Biochemist: An aspartate sits amid the helical, largely acidic site on this bacterial thiamine-phosphate synthase. Here are the sequences, the nanobody numbered sequentially.

Target: MNLKGIYAITDDALLAERNIAEVIESVLQAGISMLQYRGKSGSKSLKLEQSSEILDLCQLYDVPLIINDDLPLCKTIGAHGIHLGDEDENLQEARLRLGNEAIIGVTCHSSLQAAIAAEEAGADYIAFGRFYPSKTKPEAPKAHIHILREAQAMLSVPIVAIGGINAENGAALITAGADMLAVVHSVFGTSEISANTKRLVDLFRP

Starting nanobody: QVQLVESGGGLVQAEGSLRLSCLVSGDTDMDGMEGWYRQAPGKQREFVARIHRSGGPLYADSVRGRFTISKDNSKKTLYLQMGSLQPEDTAVYYCRLIDEELYWGQGTQVTVSS

The two are predicted to dock like this:
């Protein structure tokens, strides 16, 4: 599994008054490498409809769709994987129910020890954050950039960096050891979705 | 209780045409998202085409220009008109409906001979 590039993450509020299919297709066309559906509000039926619509588009562009937290939803629609918080019990259940081909990612915040444990438990990638100030959670605990180099030396699974990332500050994280940059606002919080996503994707060009 | 029953599959020569039907029964207005998927032997189920209430039809690249999805709400039936069929279109075709829950039909076999 070669997870490298931009990992776009949806946000209900940023998509609320937009045509979801048009937005998601624009992001896929710009060349992202992975997409996460993160539905925090709305009815069960709305989440099912939105995630299914997004999955169909992801399949057309051969981009994995990851579901945030919701194991039943992931299983029901047949998404490519799931992203979990830092509880080991969730990972073991997710692997049992989703099988060996599913992509399972784990939030590790700023803890190298949590990342080592997650890899040993069978995570396919781990995520550190938040590296930069975030509009949504300005008081979130910060991860220091040196954790990426330490993790790169100790882990075999891909490393995802998240939190306040944009086209101006992302290169430093890649140089430090991040395999993927997870982005919410720089992709979905702008009127120039295609152009800004392309700028982010270009950070991974030689 | 919503049920989906596909029909119209069969054996057809290359360059031929078929029309698949999916009859929907139960308590639904077919006002959600309806689509067709297919699964060839040894492969994962793949998207073919869909209709969504908030947008026009969407087609997989491999079928665009050859297949047409449509529906008739008065008959509660989803259709897939397949033209210019090729051997690689051989698969079991499934209809899918999303209406509060996700529903699949049992599938209909389409076999395209060379």
């Amino acid at each position: 599994m070669n997870l490298k590039g931009i990992y776009a993450i949806t946000d209900d509020a940023l998509l609320a008054e937009r045509n979801i299919a048009e937005v998601i297709e624009s992001v896929l066309q710009a060349g992202i490498s992975m997409l996460q559906y993160r539905g925090k509000s709305g009815s069960k039926s709305l989440k099912l409809e939105q995630s299914s619509e997004i999955l169909d588009l992801c399949q057309l562009y051969d981009v994995p769709l990851i579901i945030n937290d919701d194991l039943p939803l992931c299983k029901t629609i047949g998404a490519h994987g799931i992203h979990l918080g830092d509880e080991d019990e969730n990972l073991q259940e997710a692997r049992l129910r989703l099988g060996n081909e599913a992509i399972i990612g784990v939030t590790c915040h700023s803890s190298l020890q949590a990342a080592i444990a997650a890899e040993e438990a069978g995570a396919d990638y781990i995520a550190f954050g938040r590296f930069y100030p975030s509009k949504t959670k300005p008081e979130a605990p910060k991860a220091h950039i040196h954790i990426l180099r330490e993790a790169q030396a100790m882990l075999s699974v891909p490393i995802v960096a998240i939190g306040g990332i944009n086209a101006e500050n992302g290169a430093a994280l890649i140089t430090a050891g991040a395999d993927m940059l997870a982005v919410v606002h720089s992709v979905f919080g702008t009127s120039e979705i295609s152009a800004n996503t392309k700028r982010l994707v270009d950070l991974f060009r030689p | 209780q919503v049920q989906l029953v596909e029909s119209g599959g069969g054996l057809v020569q290359a360059e031929g045409s078929l029309r698949l039907s999916c009859l929907v029964s139960g308590d639904t207005d077919m006002d959600g998202m309806e689509g067709w998927y297919r699964q060839a032997p040894g492969k994962q189920r793949e998207f073919v085409a869909r209709i969504h209430r908030s947008g026009g039809p969407l087609y997989a690249d491999s079928v665009r220009g050859r297949f047409t999805i449509s529906k008739d709400n008065s008959k509660k039936t989803l259709y897939l008109q397949m033209g210019s069929l090729q051997p690689e279109d051989t698969a079991v075709y499934y209809c899918r409906l999303i209406d509060e829950e996700l529903y699949w039909g049992q599938g209909t076999q389409v076999t395209v001979s060379s």

Structural biologist: That is the target's Asp56, met by the binder's Tyr37, Phe47, Arg50 and Arg96. All structures and binding outcomes here are computed, not measured.

Biochemist: What is expected from replacing binder Arg50 with Asn and Ile98 with Val?

Structural biologist: Likely improved binding. In CDR2, Asn50 trades salt bridges to target Glu53 and Asp56 for a hydrogen bond to Asp56. In CDR3, Val98 keeps target Leu48 and Glu49 and adds Ser52. Either replacement could be responsible; both enter the current lead.

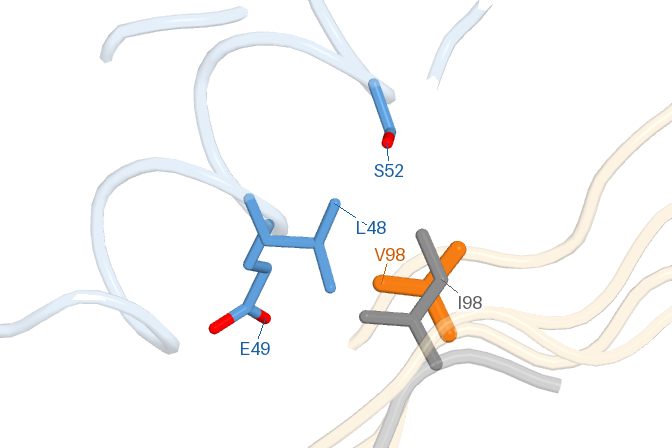
Ile98 to Val beside target Leu48, Glu49 and Ser52, with the old side chain gray, the new orange and the target blue. Throughout, dashed lines are the polar contacts of just the one model drawn; the text follows the consensus of the predictions, so the two can differ.

Biochemist: Weaker or stronger with binder Leu58 to Ala?

Structural biologist: Far weaker, as predicted. This CDR2 leucine rests against target Leu57 and Leu60, and with alanine no reliable pose emerges. A methyl group probably cannot cover that hydrophobic patch. Leucine stays.

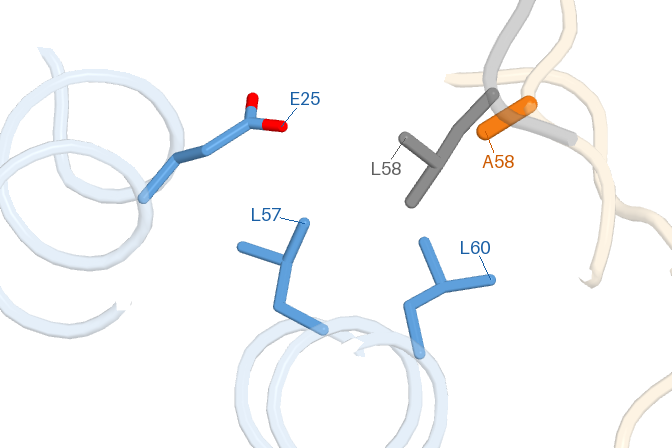
Leu58 to Ala, with target Glu25, Leu57 and Leu60.

Biochemist: True or false: binder Met33 to Asn with Arg96 to Leu would favor binding.

Structural biologist: False; predicted binding falls sharply, and the placement becomes uncertain. Met33, in CDR1, lies against target Ser52 and Glu53, while Arg96, in CDR3, pairs with target Asp56. Losing that charge pair is a plausible cause, though not isolated. Neither is kept.

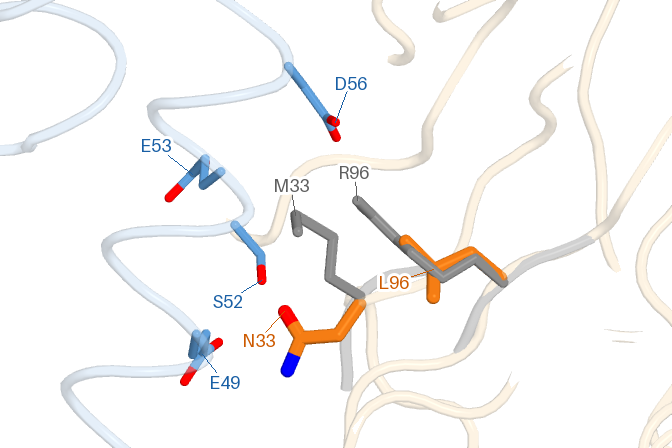
Met33 to Asn and Arg96 to Leu, laid onto the earlier pose, near target Glu49, Ser52, Glu53 and Asp56.

Biochemist: Does the binder become less sticky with Leu58 to Ser and Asp99 to Glu?

Structural biologist: Yes, much less in the model, so both are dropped. Ser58 makes no lasting contact with the target's leucines, while CDR3 position 99 only grazes the target either way. Given the alanine result, I suspect the lost leucine.

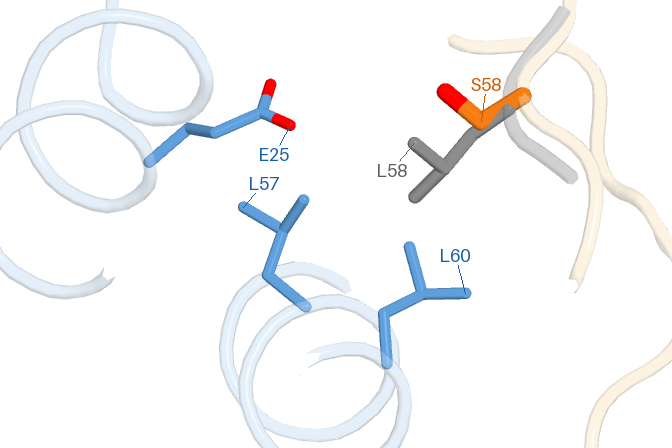
Leu58 to Ser, with target Glu25, Leu57 and Leu60.

Biochemist: What is the forecast for binder Arg96 to Lys with Leu102 to Tyr?

Structural biologist: Likely badly impaired, with no dependable pose. Lysine keeps the charge but lacks arginine's forked group for engaging target Asp56. Tyrosine may crowd target Leu48, Thr76 and Ile77, where CDR3's Leu102 sits. The current lead stands.

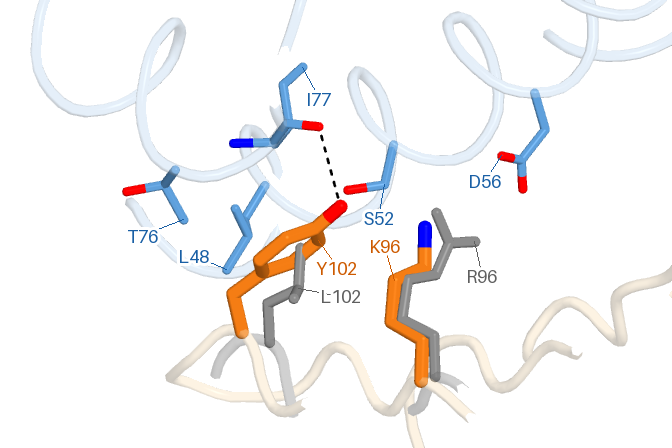
Arg96 to Lys and Leu102 to Tyr, near target Leu48, Ser52, Asp56, Thr76 and Ile77.

Biochemist: Binder Glu101 to Arg with Leu102 to Ala: weaker or stronger?

Structural biologist: Predicted to be much weaker, without a settled pose. Glu101 brushes target Lys44 and Leu48, so arginine might be repelled by the lysine, while alanine gives up most of Leu102's hydrophobic surface. Both are discarded.

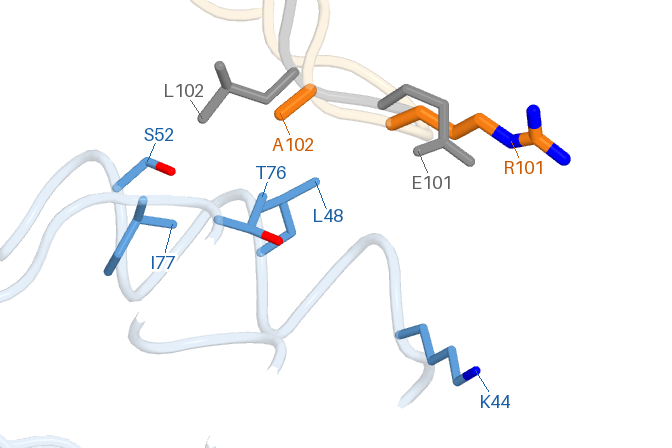
Glu101 to Arg and Leu102 to Ala, near target Lys44, Leu48, Ser52, Thr76 and Ile77.

Biochemist: True or false: binder Glu34 to Gln with Asn50 back to Arg would help.

Structural biologist: False; binding is expected to weaken. CDR1 position 34 has no persistent target contact either way. Arg50 replaces the hydrogen bond to target Asp56 with a salt bridge and leans on target Glu53, so the contacts don't explain the loss. Glu34 and Asn50 remain.

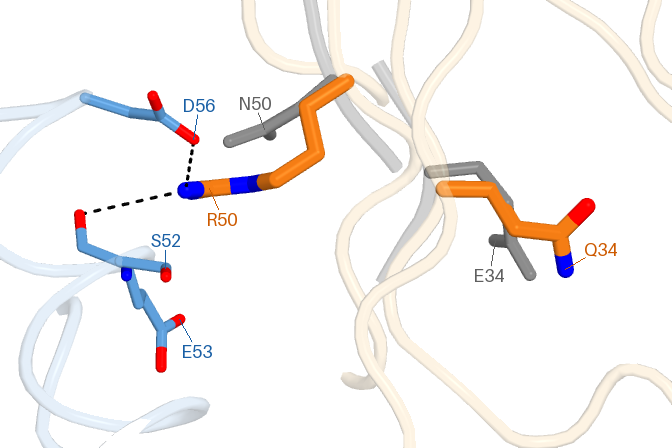
Glu34 to Gln and Asn50 to Arg, with target Ser52, Glu53 and Asp56.

Biochemist: Is the binder less sticky with Asn50 to Ile and Tyr59 to Met?

Structural biologist: Yes, far less by prediction, and no convincing pose appears. Isoleucine cannot donate Asn50's hydrogen bond to target Asp56. CDR2's Tyr59 only skims target Leu60, but its replacement may also matter. Neither carries forward.

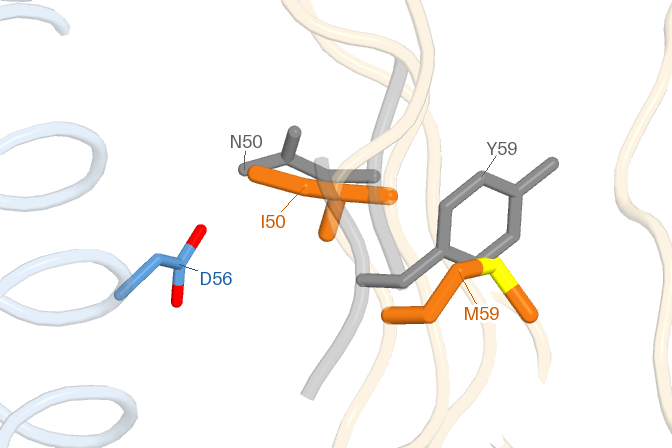
Asn50 to Ile and Tyr59 to Met, with target Asp56.

Biochemist: And the expected effect of binder Val98 to Asp?

Structural biologist: Likely severely impaired; the model cannot place it reliably. Valine nestles among target Leu48, Glu49 and Ser52. A carboxylate there would presumably be shielded from water and repelled by the glutamate. Valine stays.

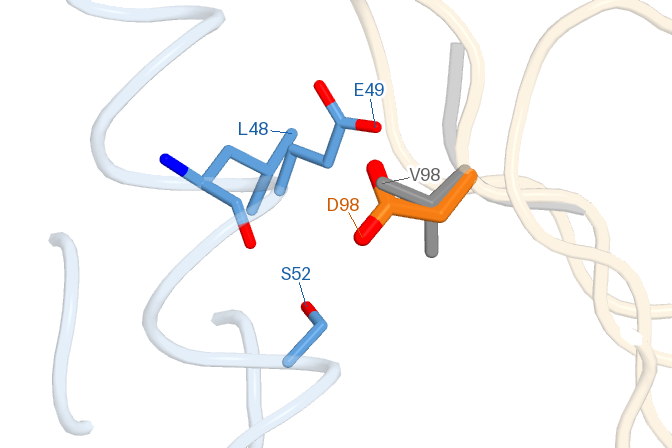
Val98 to Asp, laid onto the earlier pose, beside target Leu48, Glu49 and Ser52.

Biochemist: Weaker or stronger with binder Met33 to Leu and Leu102 to Val?

Structural biologist: Stronger, as computed, and both join the current lead. Leu33 retains target Ser52 and Glu53. Val102 keeps target Thr76 but gives up Leu48 and Ile77, while binder His52 settles against target Glu49. Compact aliphatic side chains may fit better, but neither can claim the gain alone.

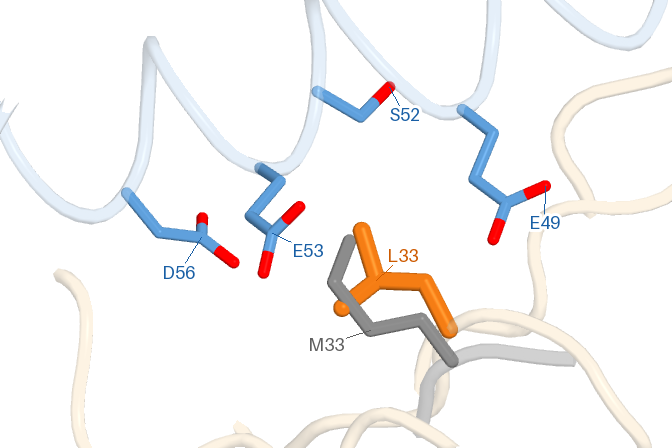
Met33 to Leu, with target Glu49, Ser52, Glu53 and Asp56.

Biochemist: True or false: binder Asn50 to Asp with Asp99 to Glu would favor binding.

Structural biologist: False; the prediction is far worse, with no trustworthy pose. Asp50 would face target Asp56 with a like charge instead of a hydrogen bond donor. That seems likelier to hurt than lengthening Asp99, which hardly reaches target Ser45 and Leu48. Both are set aside.

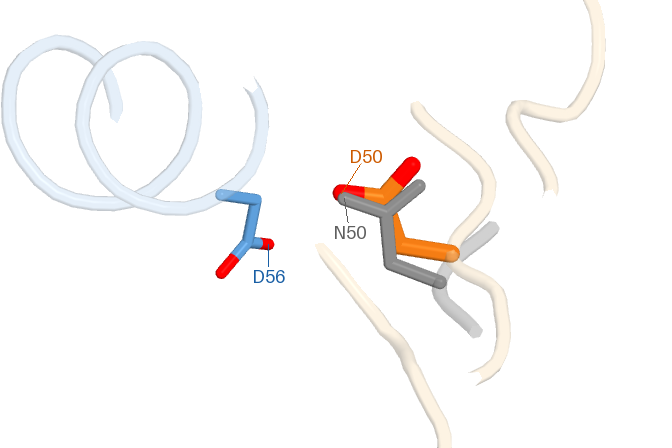
Asn50 to Asp, with target Asp56.

Biochemist: Do binder Leu33 to Tyr and Asp99 to Leu make it less sticky?

Structural biologist: Yes, much less in the model. Yet Tyr33 keeps target Ser52 and Glu53 and adds a hydrogen bond to Asp56, and Leu99 stays peripheral. The contacts leave this unexplained, and the current lead holds.

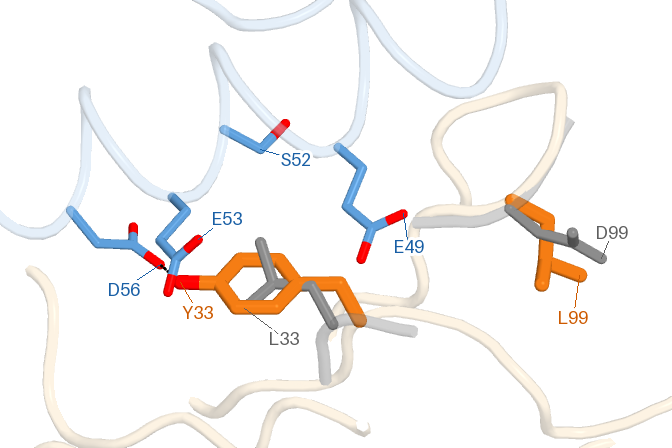
Leu33 to Tyr and Asp99 to Leu, with target Glu49, Ser52, Glu53 and Asp56.

Biochemist: What is predicted for binder Gly56 to Ser?

Structural biologist: Likely comparable binding. Neither residue at this CDR2 position engages the target consistently. Glycine is retained.

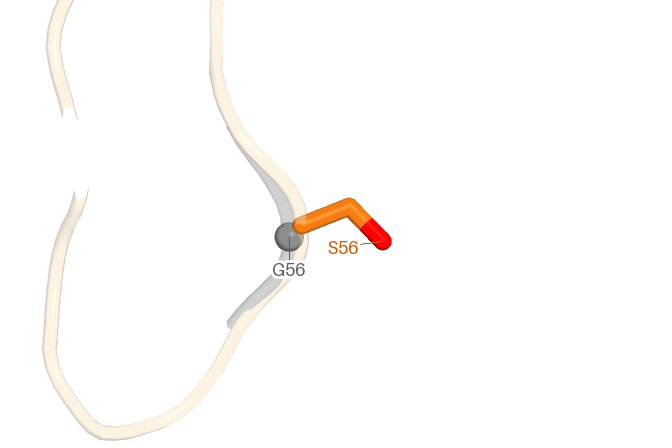
Gly56 to Ser, with no target residue close enough to draw.

Biochemist: Binder His52 to Ser: weaker or stronger?

Structural biologist: Stronger, by prediction, so serine enters the current lead. In CDR2, histidine hydrogen-bonds to target Glu49; serine bonds to Glu53 instead. Binder Ser54 also gains hydrogen bonds to target Glu53 and, through backbone, Asn19. The smaller residue may let the loop approach more closely.

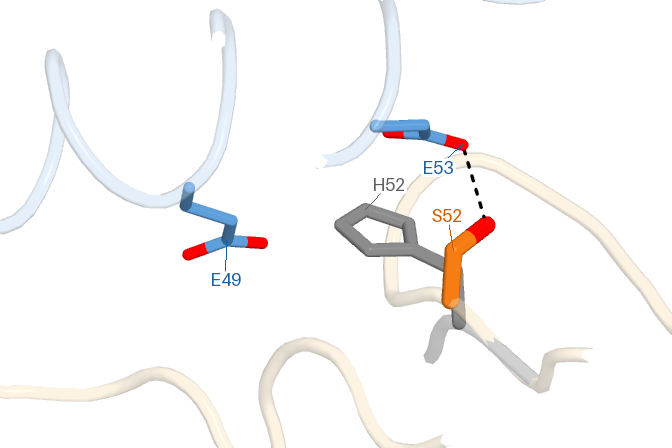
His52 to Ser, with target Glu49 and Glu53.

Biochemist: True or false: binder Ser54 to Asp with Pro57 to Leu would favor binding.

Structural biologist: False; predicted binding is about unchanged. Asp54 merely brushes target Asn19, binder positions 52 and 54 both lose target Glu53, and binder position 57 stays clear. Binder Val98 picks up target Glu49, but the contacts don't explain the tie. Neither replacement is kept.

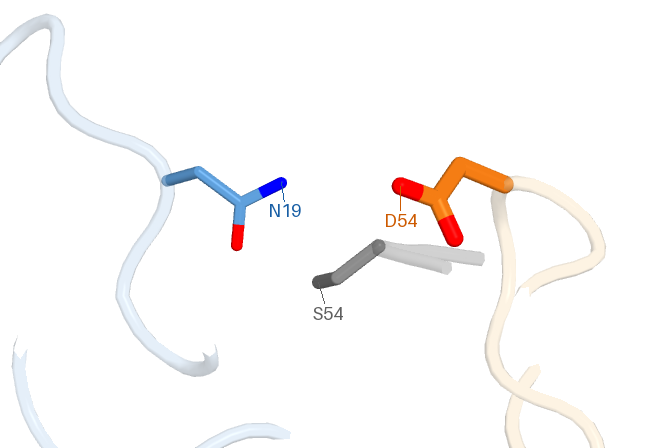
Ser54 to Asp near target Asn19, with the old binder laid onto the new pose.

Biochemist: Which design is best overall?

Structural biologist: The one with Leu33, Asn50, Ser52, Val98 and Val102, predicted to bind far better than the start, with a confidently modelled interface.

Final nanobody: QVQLVESGGGLVQAEGSLRLSCLVSGDTDMDGLEGWYRQAPGKQREFVANISRSGGPLYADSVRGRFTISKDNSKKTLYLQMGSLQPEDTAVYYCRLVDEEVYWGQGTQVTVSS

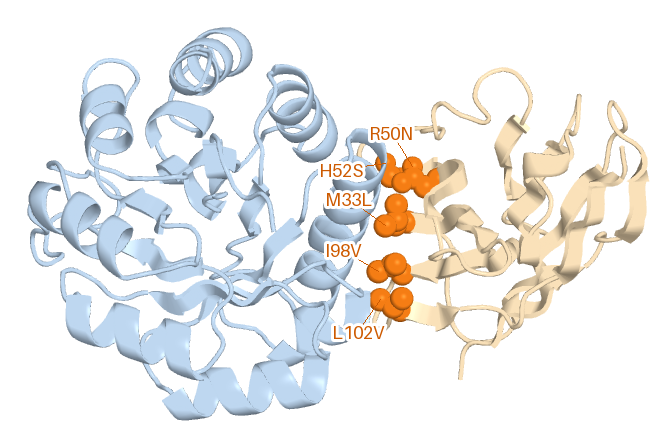
The final complex, target pale blue and binder pale orange, with side chains that differ from the start as orange spheres.

Biochemist: So what does this target want?

Structural biologist: The predictions favor surrounding target Asp56 with hydrogen bond donors, binder Tyr37, Asn50 and Arg96, with Phe47 alongside. They favor a small hydroxyl at binder position 52 for target Glu53, and retain salt bridges from binder Arg53 to target Glu49 and binder Glu101 to target Lys44.

Hydrophobic cover comes from binder Leu58 on target Leu57 and Leu60, and from modest aliphatic side chains at binder positions 33, 98 and 102. The clearest things to avoid are shrinking Leu58 and putting an acid at 98. Paired replacements also caution against an acid or hydrophobe at 50, losing Arg96, and tyrosine at 33 or 102.